An isoleucine near the C-terminus of the target, the molybdopterin synthase sulfur carrier subunit from Chloroflexota, sits in a loop that the starting nanobody surrounds with side chains. All structures and outcomes here are computed, not measured: each effect comes from comparing predicted interfaces.

Target sequence: MQITVRLAEPFWRSVGQRNLELELAEGARVADLLTVLHQRYPALVKEFTETPPHVFVGEREVTPETPLTDGGRVHLVWPIAGGSTQDD

Starting nanobody: EVQLVESGGGLVQTGDSLRLSCAASGSISSDSPMAWFRQAPGKQRELVARVFDGSLTSYADFAKVRFTISRDTAKQTVYLQMSSLRPEDTAVYYCAVSSGRRVYWGQGTQVTVSS

Structure prediction before any mutation:
């Protein structure tokens, strides 16, 4: 299963590229994608621990349990925090 | 350094619409996140909406139906279209942008909704 990952600011700077192409097992979920990203791009481990990304599939914000489909596009974006709904 | 200037606030009546604007000066990336927050008297500042790379957006539950965030990346400007305003929407509305992991805040614009 082929997945395209777009890393938004600031995440792409730690990797050196904005778009990544990954091969995942059929039936993989967002959590599995994140695991593969951490294995292939160790710099992202620190980035995601310090500033957990919001994850979008297409135009919908999703959760780690969300299943992925072949040819899917996943955006990893940095949220601006500082409100009562997601205190950091 | 980034500076933000909000505008569009004011006194309106219940049921009215208002469009807030926030222009950023200085250099920001076209995929830098921008957001609107609000703070009512005696309350903590709370998220209203965020816009990310492209047209990706995220809303607080209270804002999902009545508010729309948008941006003009060429003008480095974020907008908040508010409709069906209620007295409980009375607050100072702040915009924010991230650049290089730093968050910049505007001075705020007052929105007051009378019954």
């Amino acid at each position: 299963m082929q997945i395209t990952v777009r890393l938004a600011e600031p995440f792409w700077r730690s990797v050196g590229q904005r778009n990544l192409e990954l091969e995942l097992a059929e039936g993989a979920r967002v959590a599995d994608l994140l695991t593969v990203l951490h294995q292939r791009y160790p710099a992202l481990v620190k980035e995601f621990t310090e500033t957990p990304p919001h994850v979008f599939v297409g135009e919908r914000e999703v959760t780690p349990e969300t299943p992925l489909t072949d040819g899917g596009r996943v955006h990893l974006v940095w949220p601006i925090a500082g409100g009562s709904t997601q205190d950091d | 350094e980034v500076q933000l200037v909000e505008s569009g606030g004011g006194l309106v009546q219940t049921g009215d619409s208002l469009r807030l604007s926030c222009a950023a000066s200085g250099s920001i990336s076209s995929d830098s996140p921008m957001a609107w927050f609000r703070q009512a008297p005696g309350k903590q500042r709370e998220l209203v909406a965020r816009v990310f790379d492209g047209s990706l957006t995220s809303y607080a539950d209270f804002a999902k139906v009545r508010f729309t965030i948008s941006r003009d990346t060429a003008k480095q400007t974020v907008y908040l279209q508010m409709s069906s305003l209620r007295p409980e929407d009375t607050a100072v509305y702040y915009c924010a942008v991230s650049s290089g992991r730093r968050v910049y805040w505007g001075q705020g614009t007052q929105v007051t909704v009378s019954s």

That isoleucine is the target's Ile80, flanked by Trp78 and Pro79. Nearby target strands carry Arg6, His54, Phe56, His75 and Val77, while Glu9, Arg18, Glu47, Glu50 and Glu61 add charge. Numbering is sequential along each chain rather than following an antibody scheme. Every round mutates the parent, the best nanobody so far.

## Round 1

Problem. In CDR2, Phe52 lies against target Phe56, Val77, Trp78 and Pro79, and Asp53 forms a salt bridge with target Arg6. What do Phe52Leu and Asp53Asn do?

Solution. They are predicted to weaken binding greatly, leaving no reliable placement on the target. Leucine offers less hydrophobic surface and asparagine lacks the charge, so either could be responsible.

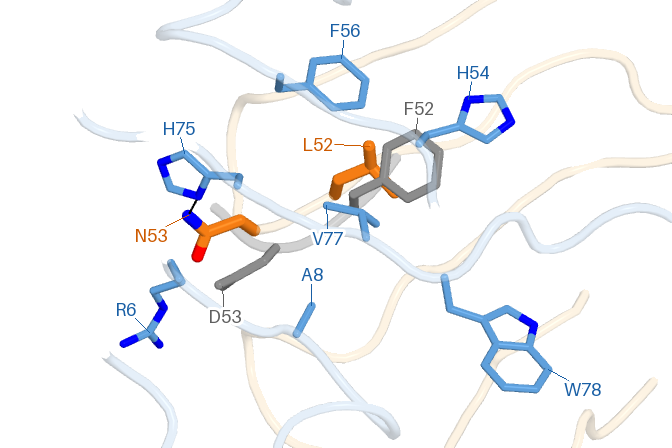
Phe52Leu and Asp53Asn near target Arg6, Phe56 and Val77, with old side chains gray, new ones orange and target residues blue. Here and below, any dashes link polar atoms that lie close in one sampled model; the description keeps to bonds found in a majority of the models.

## Round 2

Problem. In CDR2, Leu56 rests against target Phe56, Glu59 and His75, and Thr57 grazes that phenylalanine. CDR3's Arg101 pairs with target Glu47 and hydrogen-bonds to target Thr51. How do Leu56Phe, Thr57Ala and Arg101Gly fare?

Solution. The calculation strongly disfavors them and finds no dependable arrangement. Glycine cannot form the salt bridge, and phenylalanine may crowd the leucine's site.

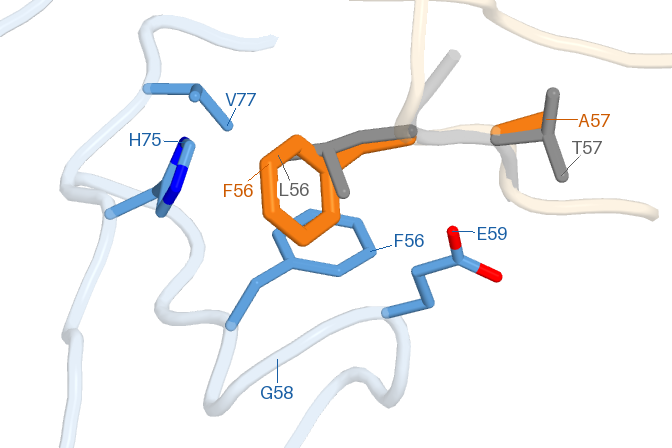
Leu56Phe and Thr57Ala, overlaid on the parent's pose, near target Phe56, Glu59 and His75.

## Round 3

Problem. The binder's Phe52 and Leu56 share target Phe56, while CDR3's Gly100 brushes target Glu9. What follows from Phe52Tyr, Leu56Phe and Gly100Arg?

Solution. The variant is expected to be a weaker binder, and its position is uncertain. Enlarging both CDR2 residues may spoil their fit, though the arginine could also contribute.

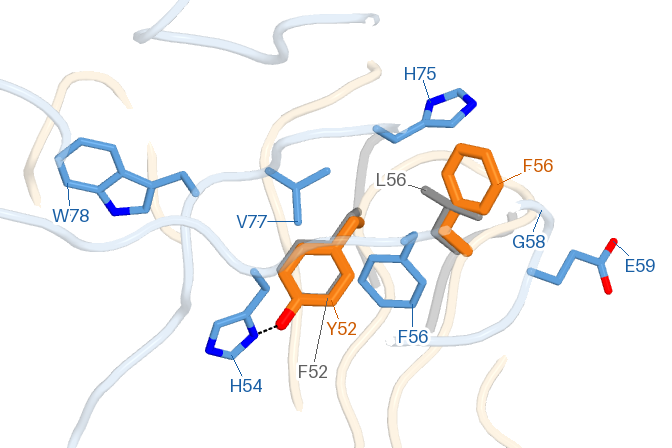
Phe52Tyr and Leu56Phe near target His54, Phe56, His75 and Val77.

## Round 4

Problem. CDR2's Thr57 and Ser58 only skim target Phe56 and Glu61, respectively. What is the effect of Thr57Leu with Ser58Arg?

Solution. The pair is predicted to be harmful. Arginine might seem to suit the glutamate, but no trustworthy complex emerges, and the light original contacts do not explain why.

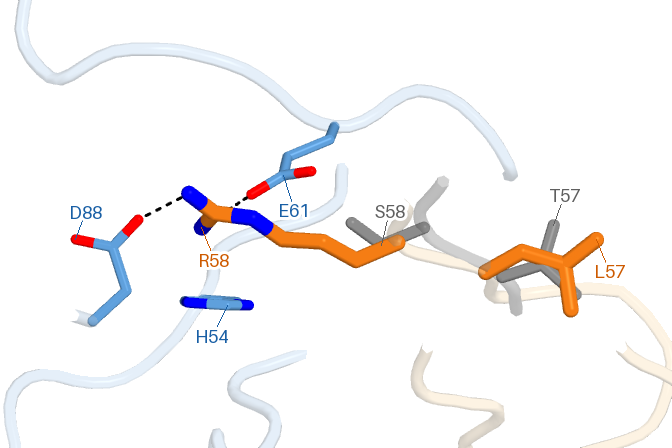
Thr57Leu and Ser58Arg with target His54, Glu61 and Asp88.

## Round 5

Problem. CDR2's Arg50 leans on target Pro79 and hydrogen-bonds to the backbone of target Ile80. The binder's Ser58 and Gly100 lightly touch target Glu61 and Glu9, respectively. How do Arg50Gly, Ser58Lys and Gly100Ser compare with the parent?

Solution. They are predicted to be tolerated, with about no change, and the parent stays. Gly50 and Ser100 make no lasting contact, but Lys58 forms a salt bridge with target Glu61. The binder's Phe52 trades target Phe56, Trp78 and Pro79 for His54, and its Asp53 meets target Ala8. The gains may offset the losses.

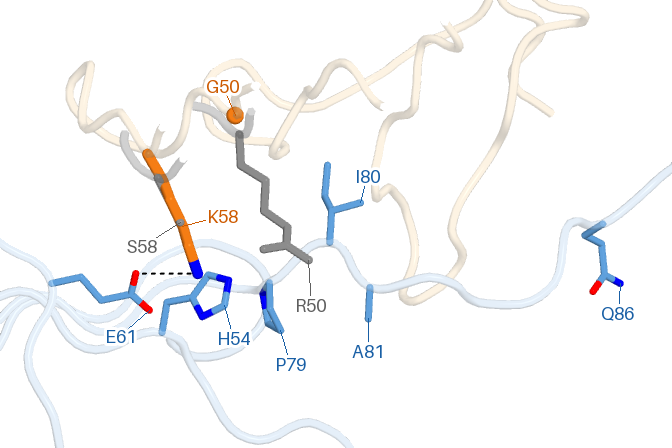
Arg50Gly and Ser58Lys near target Glu61, Pro79 and Ile80.

## Round 6

Problem. CDR1's Asp31 pairs with target Arg18 and hydrogen-bonds to the backbone of target Glu9, despite their like charges. The binder's Gly100 grazes that glutamate, and its Leu56 meets target Phe56. What about Asp31Trp, Leu56Tyr and Gly100Asp?

Solution. This set is predicted to be very damaging, with no settled binding mode. Possible causes are the lost salt bridge, a bulky ring at 56 and a new acid beside target Glu9.

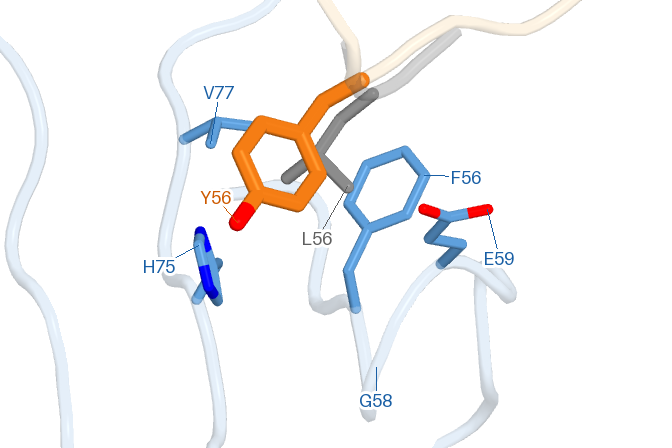
Leu56Tyr, overlaid on the parent's pose, near target Phe56, Glu59 and His75.

## Round 7

Problem. The binder's Leu56 contacts target Phe56, Glu59 and His75, and its Arg101 reaches target Glu47 and Thr51. What happens with Leu56Thr and Arg101Tyr?

Solution. A much weaker binder is expected, and it cannot be placed with confidence. Threonine is shorter and more polar than leucine, while tyrosine brings no positive charge to an acidic patch. Both may cost something.

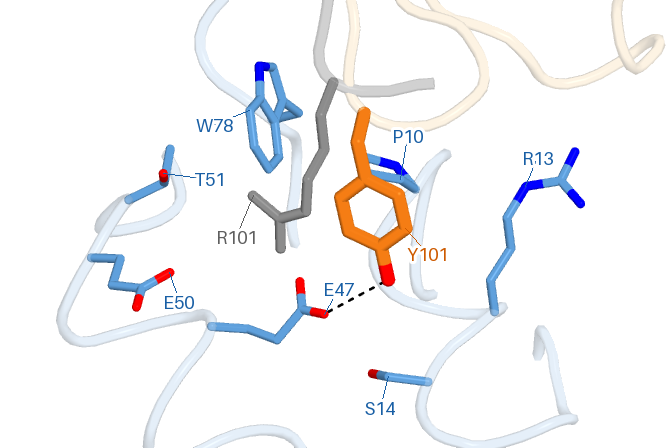
Arg101Tyr near target Pro10, Glu47, Glu50 and Thr51.

## Round 8

Problem. The binder's Arg50 and Phe52 together cover the target from Val77 to Ile80. How does the calculation treat Arg50Pro with Phe52Leu?

Solution. It disfavors them heavily, yielding no credible complex. Proline may distort the strand leading into CDR2, and leucine again removes the aromatic ring.

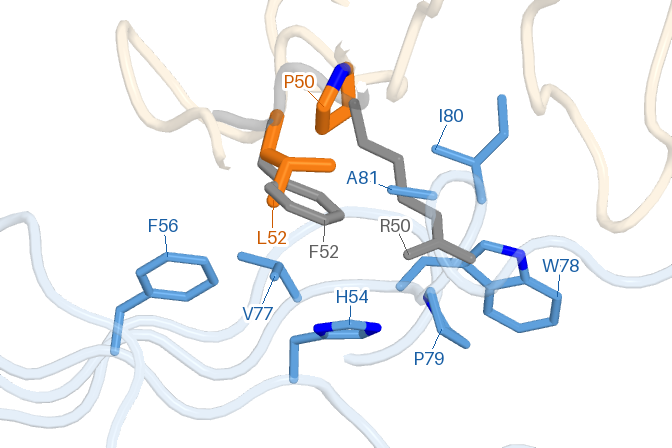
Arg50Pro and Phe52Leu near target Phe56, Val77, Pro79 and Ile80.

## Round 9

Problem. CDR1's Pro33 sits against target Ile80, CDR2's Ser55 has no steady partner, and CDR3's Arg101 engages target Glu47 and Thr51. What do Pro33Ser, Ser55Tyr and Arg101Lys do?

Solution. They are predicted to strengthen binding and become part of the parent. Ser33 keeps target Ile80 and adds a hydrogen bond to the backbone of target Trp78. Tyr55 meets target Glu59, and the framework's Trp105 gains target Gly82. Lys101 lies along target Pro10 and bridges to target Glu47 and Glu50, so its flexible, charged side chain seems to suit this helix. Credit cannot be divided among the mutations.

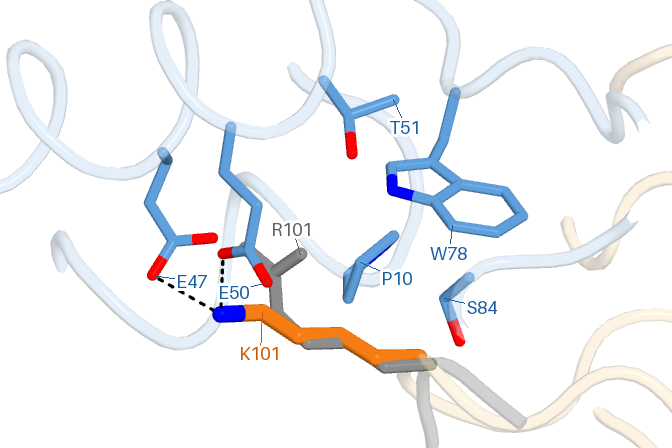
Arg101Lys near target Pro10, Glu47, Glu50 and Thr51.

## Round 10

Problem. CDR1's Ala35 touches target Ile80, whose backbone accepts a hydrogen bond from the binder's Arg50. What comes of Ala35Lys with Arg50His?

Solution. The combination is predicted to be very harmful, and no clear docking results. Lysine probably intrudes on the isoleucine's hydrophobic space, while histidine may be too short for the hydrogen bond.

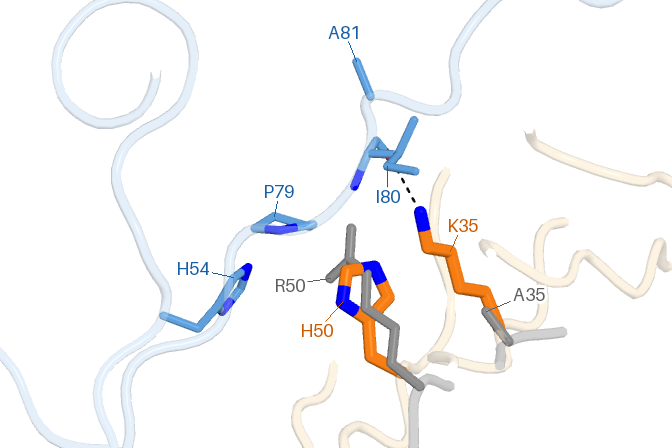
Ala35Lys and Arg50His near target Pro79, Ile80 and Ala81.

## Round 11

Problem. The binder's Arg50 holds target Pro79 and Ile80, and its Asp53 pairs with target Arg6. How do Arg50Val and Asp53Asn fare?

Solution. They are predicted to weaken binding. Val50 only grazes target Ile80, and Asn53 merely brushes target Arg6, Ala8, His75 and Val77. The binder's Ser33 loses its hydrogen bond to target Trp78, and its Ala96 loses target Ile80. Unlike in round 5, no new contact appears to compensate.

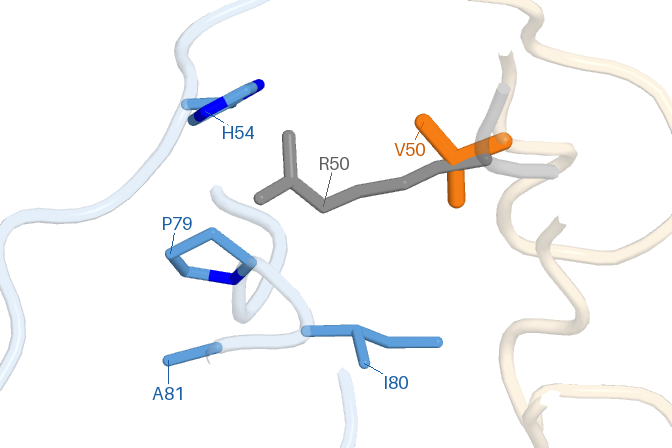
Arg50Val near target Pro79, Ile80 and Ala81.

## Round 12

Problem. The binder's Ala35 adjoins target Ile80, and its Lys101 contacts target Pro10, Glu47 and Glu50. What is expected of Ala35Gln with Lys101Asn?

Solution. This is expected to be a far weaker binder, with no reliable orientation. Glutamine may crowd the isoleucine, as lysine could in round 10, and asparagine cannot form the salt bridges.

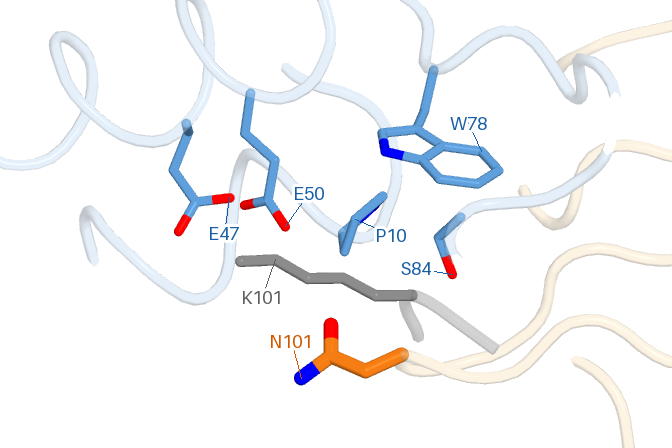
Lys101Asn, overlaid on the parent's pose, near target Pro10, Glu47 and Glu50.

## Round 13

Problem. The binder's Asp53 forms its salt bridge with target Arg6, and CDR3's Val97 skims target Ile80. What do Asp53Trp and Val97Ala do?

Solution. The calculation favors them, and both are carried forward. Trp53 spreads over target Arg6, Leu7, Ala8, His75 and Val77, while Ala97 still skims Ile80. Hydrogen bonds form from binder Asp31, Ser32 and Tyr55 to target Trp12, Glu9 and Arg6, respectively. Binder Tyr55 leaves target Glu59, and binder Ser58 loses a hydrogen bond to target Glu61. A broad ring may repay the lost charge where asparagine cannot, although its effect is not isolated.

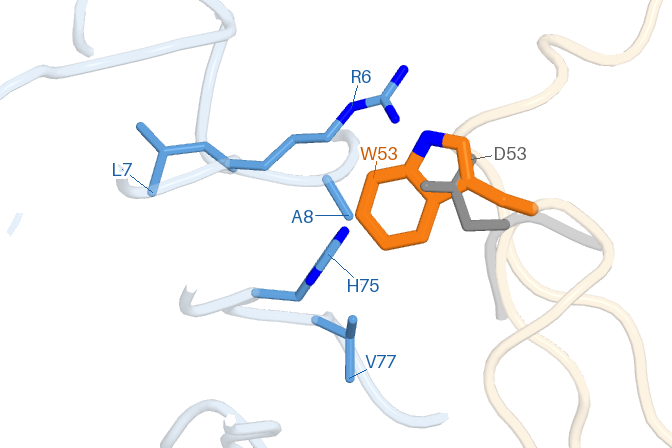
Asp53Trp with target Arg6, Leu7, Ala8, His75 and Val77.

## Round 14

Problem. CDR2's Gly54 has no regular target contact, and CDR3's Ser99 brushes target Glu9. What follows from Gly54Pro and Ser99Ala?

Solution. They are predicted to be harmless, leaving the outcome about level and the parent unchanged. Neither new residue steadily touches the target, which may explain it. The binder's Asp31 swaps its hydrogen bond to target Trp12 for one to the Glu9 backbone, its Ser32 releases target Glu9, and its Trp53 leaves target Ala8.

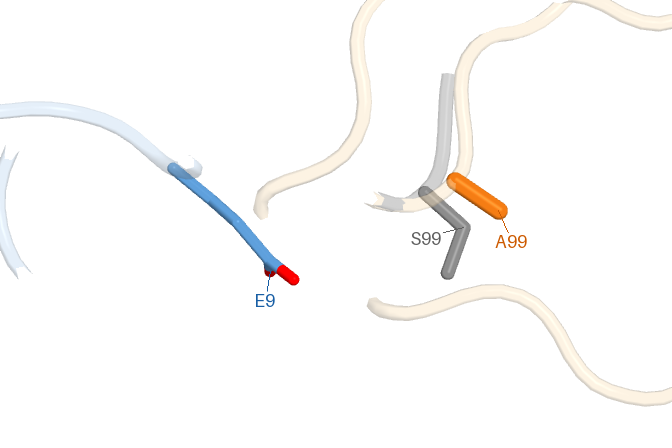
Ser99Ala beside target Glu9.

## Round 15

Problem. The binder's Gly54 lacks a steady partner, and its Ser58 just reaches target Glu61. How does Gly54Pro fare with Ser58Asn?

Solution. The pair is predicted to be advantageous and joins the parent. Asn58 lies against target Glu61 and hydrogen-bonds to it and to target His54, while Pro54 grazes target His75. The binder's Asp31 gains contacts with target Arg6, Glu9 and Arg18. Its Trp53 loses target Ala8 and Val77, and its Tyr55 loses target Arg6. Since the proline accompanies no gain in round 14, asparagine, whose amide both donates and accepts hydrogen bonds, is the likelier contributor.

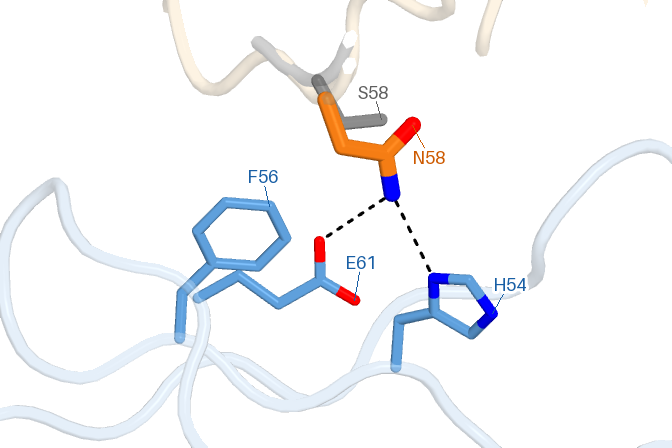
Ser58Asn near target His54, Phe56 and Glu61.

## Round 16

Problem. The binder's Trp53 covers target Arg6 and His75, its Leu56 meets target Phe56, Glu59 and His75, and its Lys101 bridges to target Glu47 and Glu50. What do Trp53Gly, Leu56Gly and Lys101Arg do?

Solution. They are predicted to weaken binding sharply, and the placement becomes uncertain. Arginine keeps the charge and serves in the starting design, so stripping the CDR2 side chains is the more plausible cause.

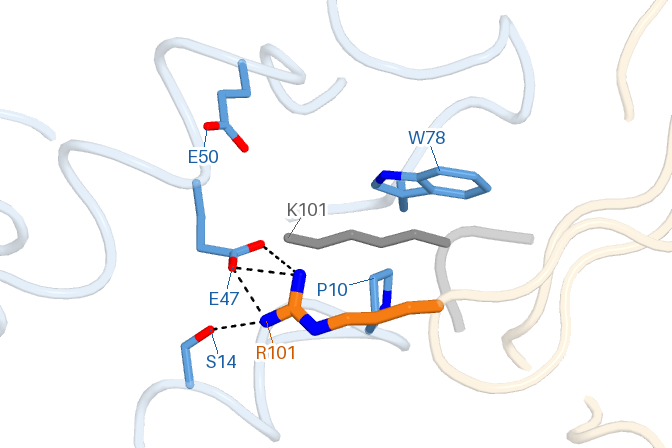
Lys101Arg near target Pro10, Glu47 and Glu50.

## Round 17

Problem. The binder's Phe52 contacts target Phe56, Val77 and Pro79. In CDR3, Ser98 rests on target Trp78 and Ile80, and Gly100 brushes target Glu9 and Pro10. What about Phe52Trp, Ser98Pro and Gly100Ser?

Solution. The set is strongly disfavored by the calculation, with no convincing complex. Tryptophan may be too large, and proline may reshape CDR3. Gly100Ser is less suspect, being part of the tolerated set in round 5.

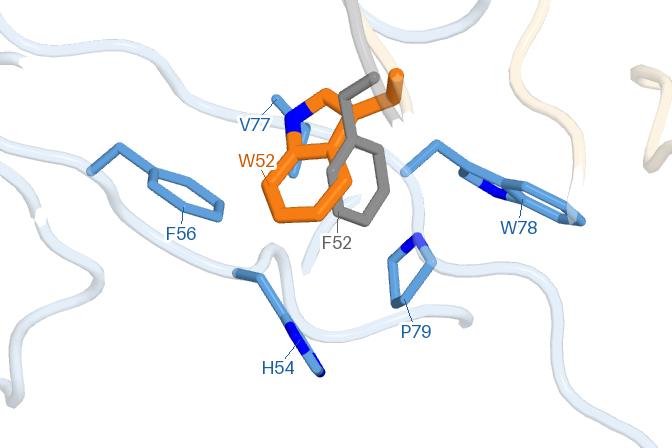
Phe52Trp, overlaid on the parent's pose, near target Phe56, Val77 and Pro79.

## Round 18

Problem. The binder's Asp31 pairs with target Arg6 and Arg18 and hydrogen-bonds to target Glu9 and Trp12. Its Arg50 holds target Pro79 and Ile80, and its Leu56 meets target Phe56. What results from Asp31Lys, Arg50Glu and Leu56Phe?

Solution. They are predicted to be severely damaging, leaving no dependable pose. Lysine would face positively charged arginines, glutamate cannot donate to a backbone carbonyl, and phenylalanine may again fit poorly.

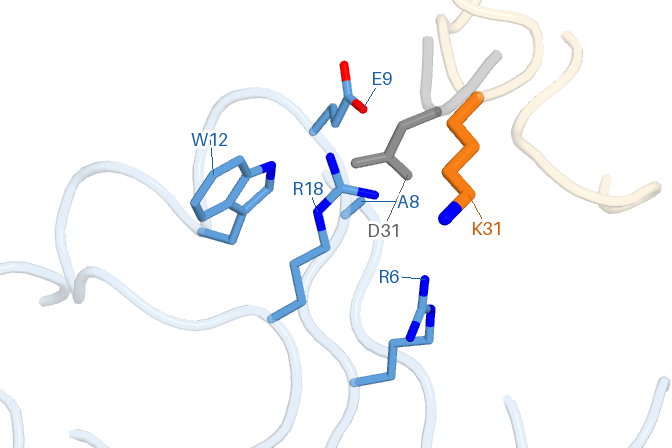
Asp31Lys near target Arg6, Glu9, Trp12 and Arg18.

## Round 19

Problem. The binder's Phe52 lies on target Phe56, Val77 and Pro79, and its Asn58 hydrogen-bonds to target His54 and Glu61. How do Phe52Tyr and Asn58Tyr fare?

Solution. The variant is expected to be a much weaker binder. Tyr52 keeps the ring's contacts and adds a hydrogen bond to target His54, but Tyr58 rests against target His54 and Glu61 without hydrogen bonds. Binder Asp31, Trp53 and Ala96 also lose close contact with target Arg18, His75 and Ile80, respectively, suggesting that the added bulk shifts the interface.

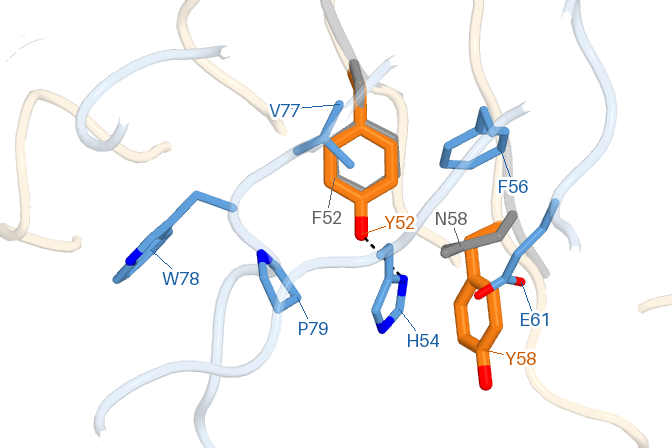
Phe52Tyr and Asn58Tyr near target His54, Phe56, Glu61 and Pro79.

## What the predictions favor

The best design comes from round 15 and carries Pro33Ser, Asp53Trp, Gly54Pro, Ser55Tyr, Ser58Asn, Val97Ala and Arg101Lys. It is expected to be a far stronger binder than the start, with moderate confidence in the modelled interface.

Final nanobody: EVQLVESGGGLVQTGDSLRLSCAASGSISSDSSMAWFRQAPGKQRELVARVFWPYLTNYADFAKVRFTISRDTAKQTVYLQMSSLRPEDTAVYYCAASSGKRVYWGQGTQVTVSS

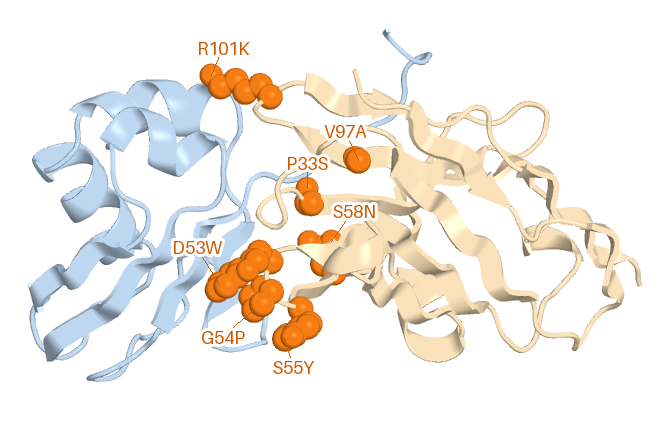
The final complex, with the target pale blue, the binder pale orange and side chains that differ from the start as orange spheres.

Around the target's loop from Trp78 to Gly82, the predictions favor a close enclosure by binder Phe37, Ala96, Ser98, Val103 and Trp105, with a small residue at 35. Arginine at binder position 50 supplies a hydrogen bond to the loop's backbone, and its loss is tolerated only in a set that adds a salt bridge elsewhere.

On the target's strands, they favor binder phenylalanine at 52 and leucine at 56 against target Phe56, and tryptophan at 53 over target Arg6 and His75. The preferred polar partners are binder aspartate at 31 for target Arg6 and Arg18, asparagine at 58 for target His54 and Glu61, and a positive residue at 101, lysine in the best design, for target Glu47 and Glu50.

Because the mutations come in groups, these preferences are inferences. The predictions argue against resizing binder residues 52 and 56, placing long polar side chains at 35, using tyrosine at 58, and removing the charge at 31 or 101.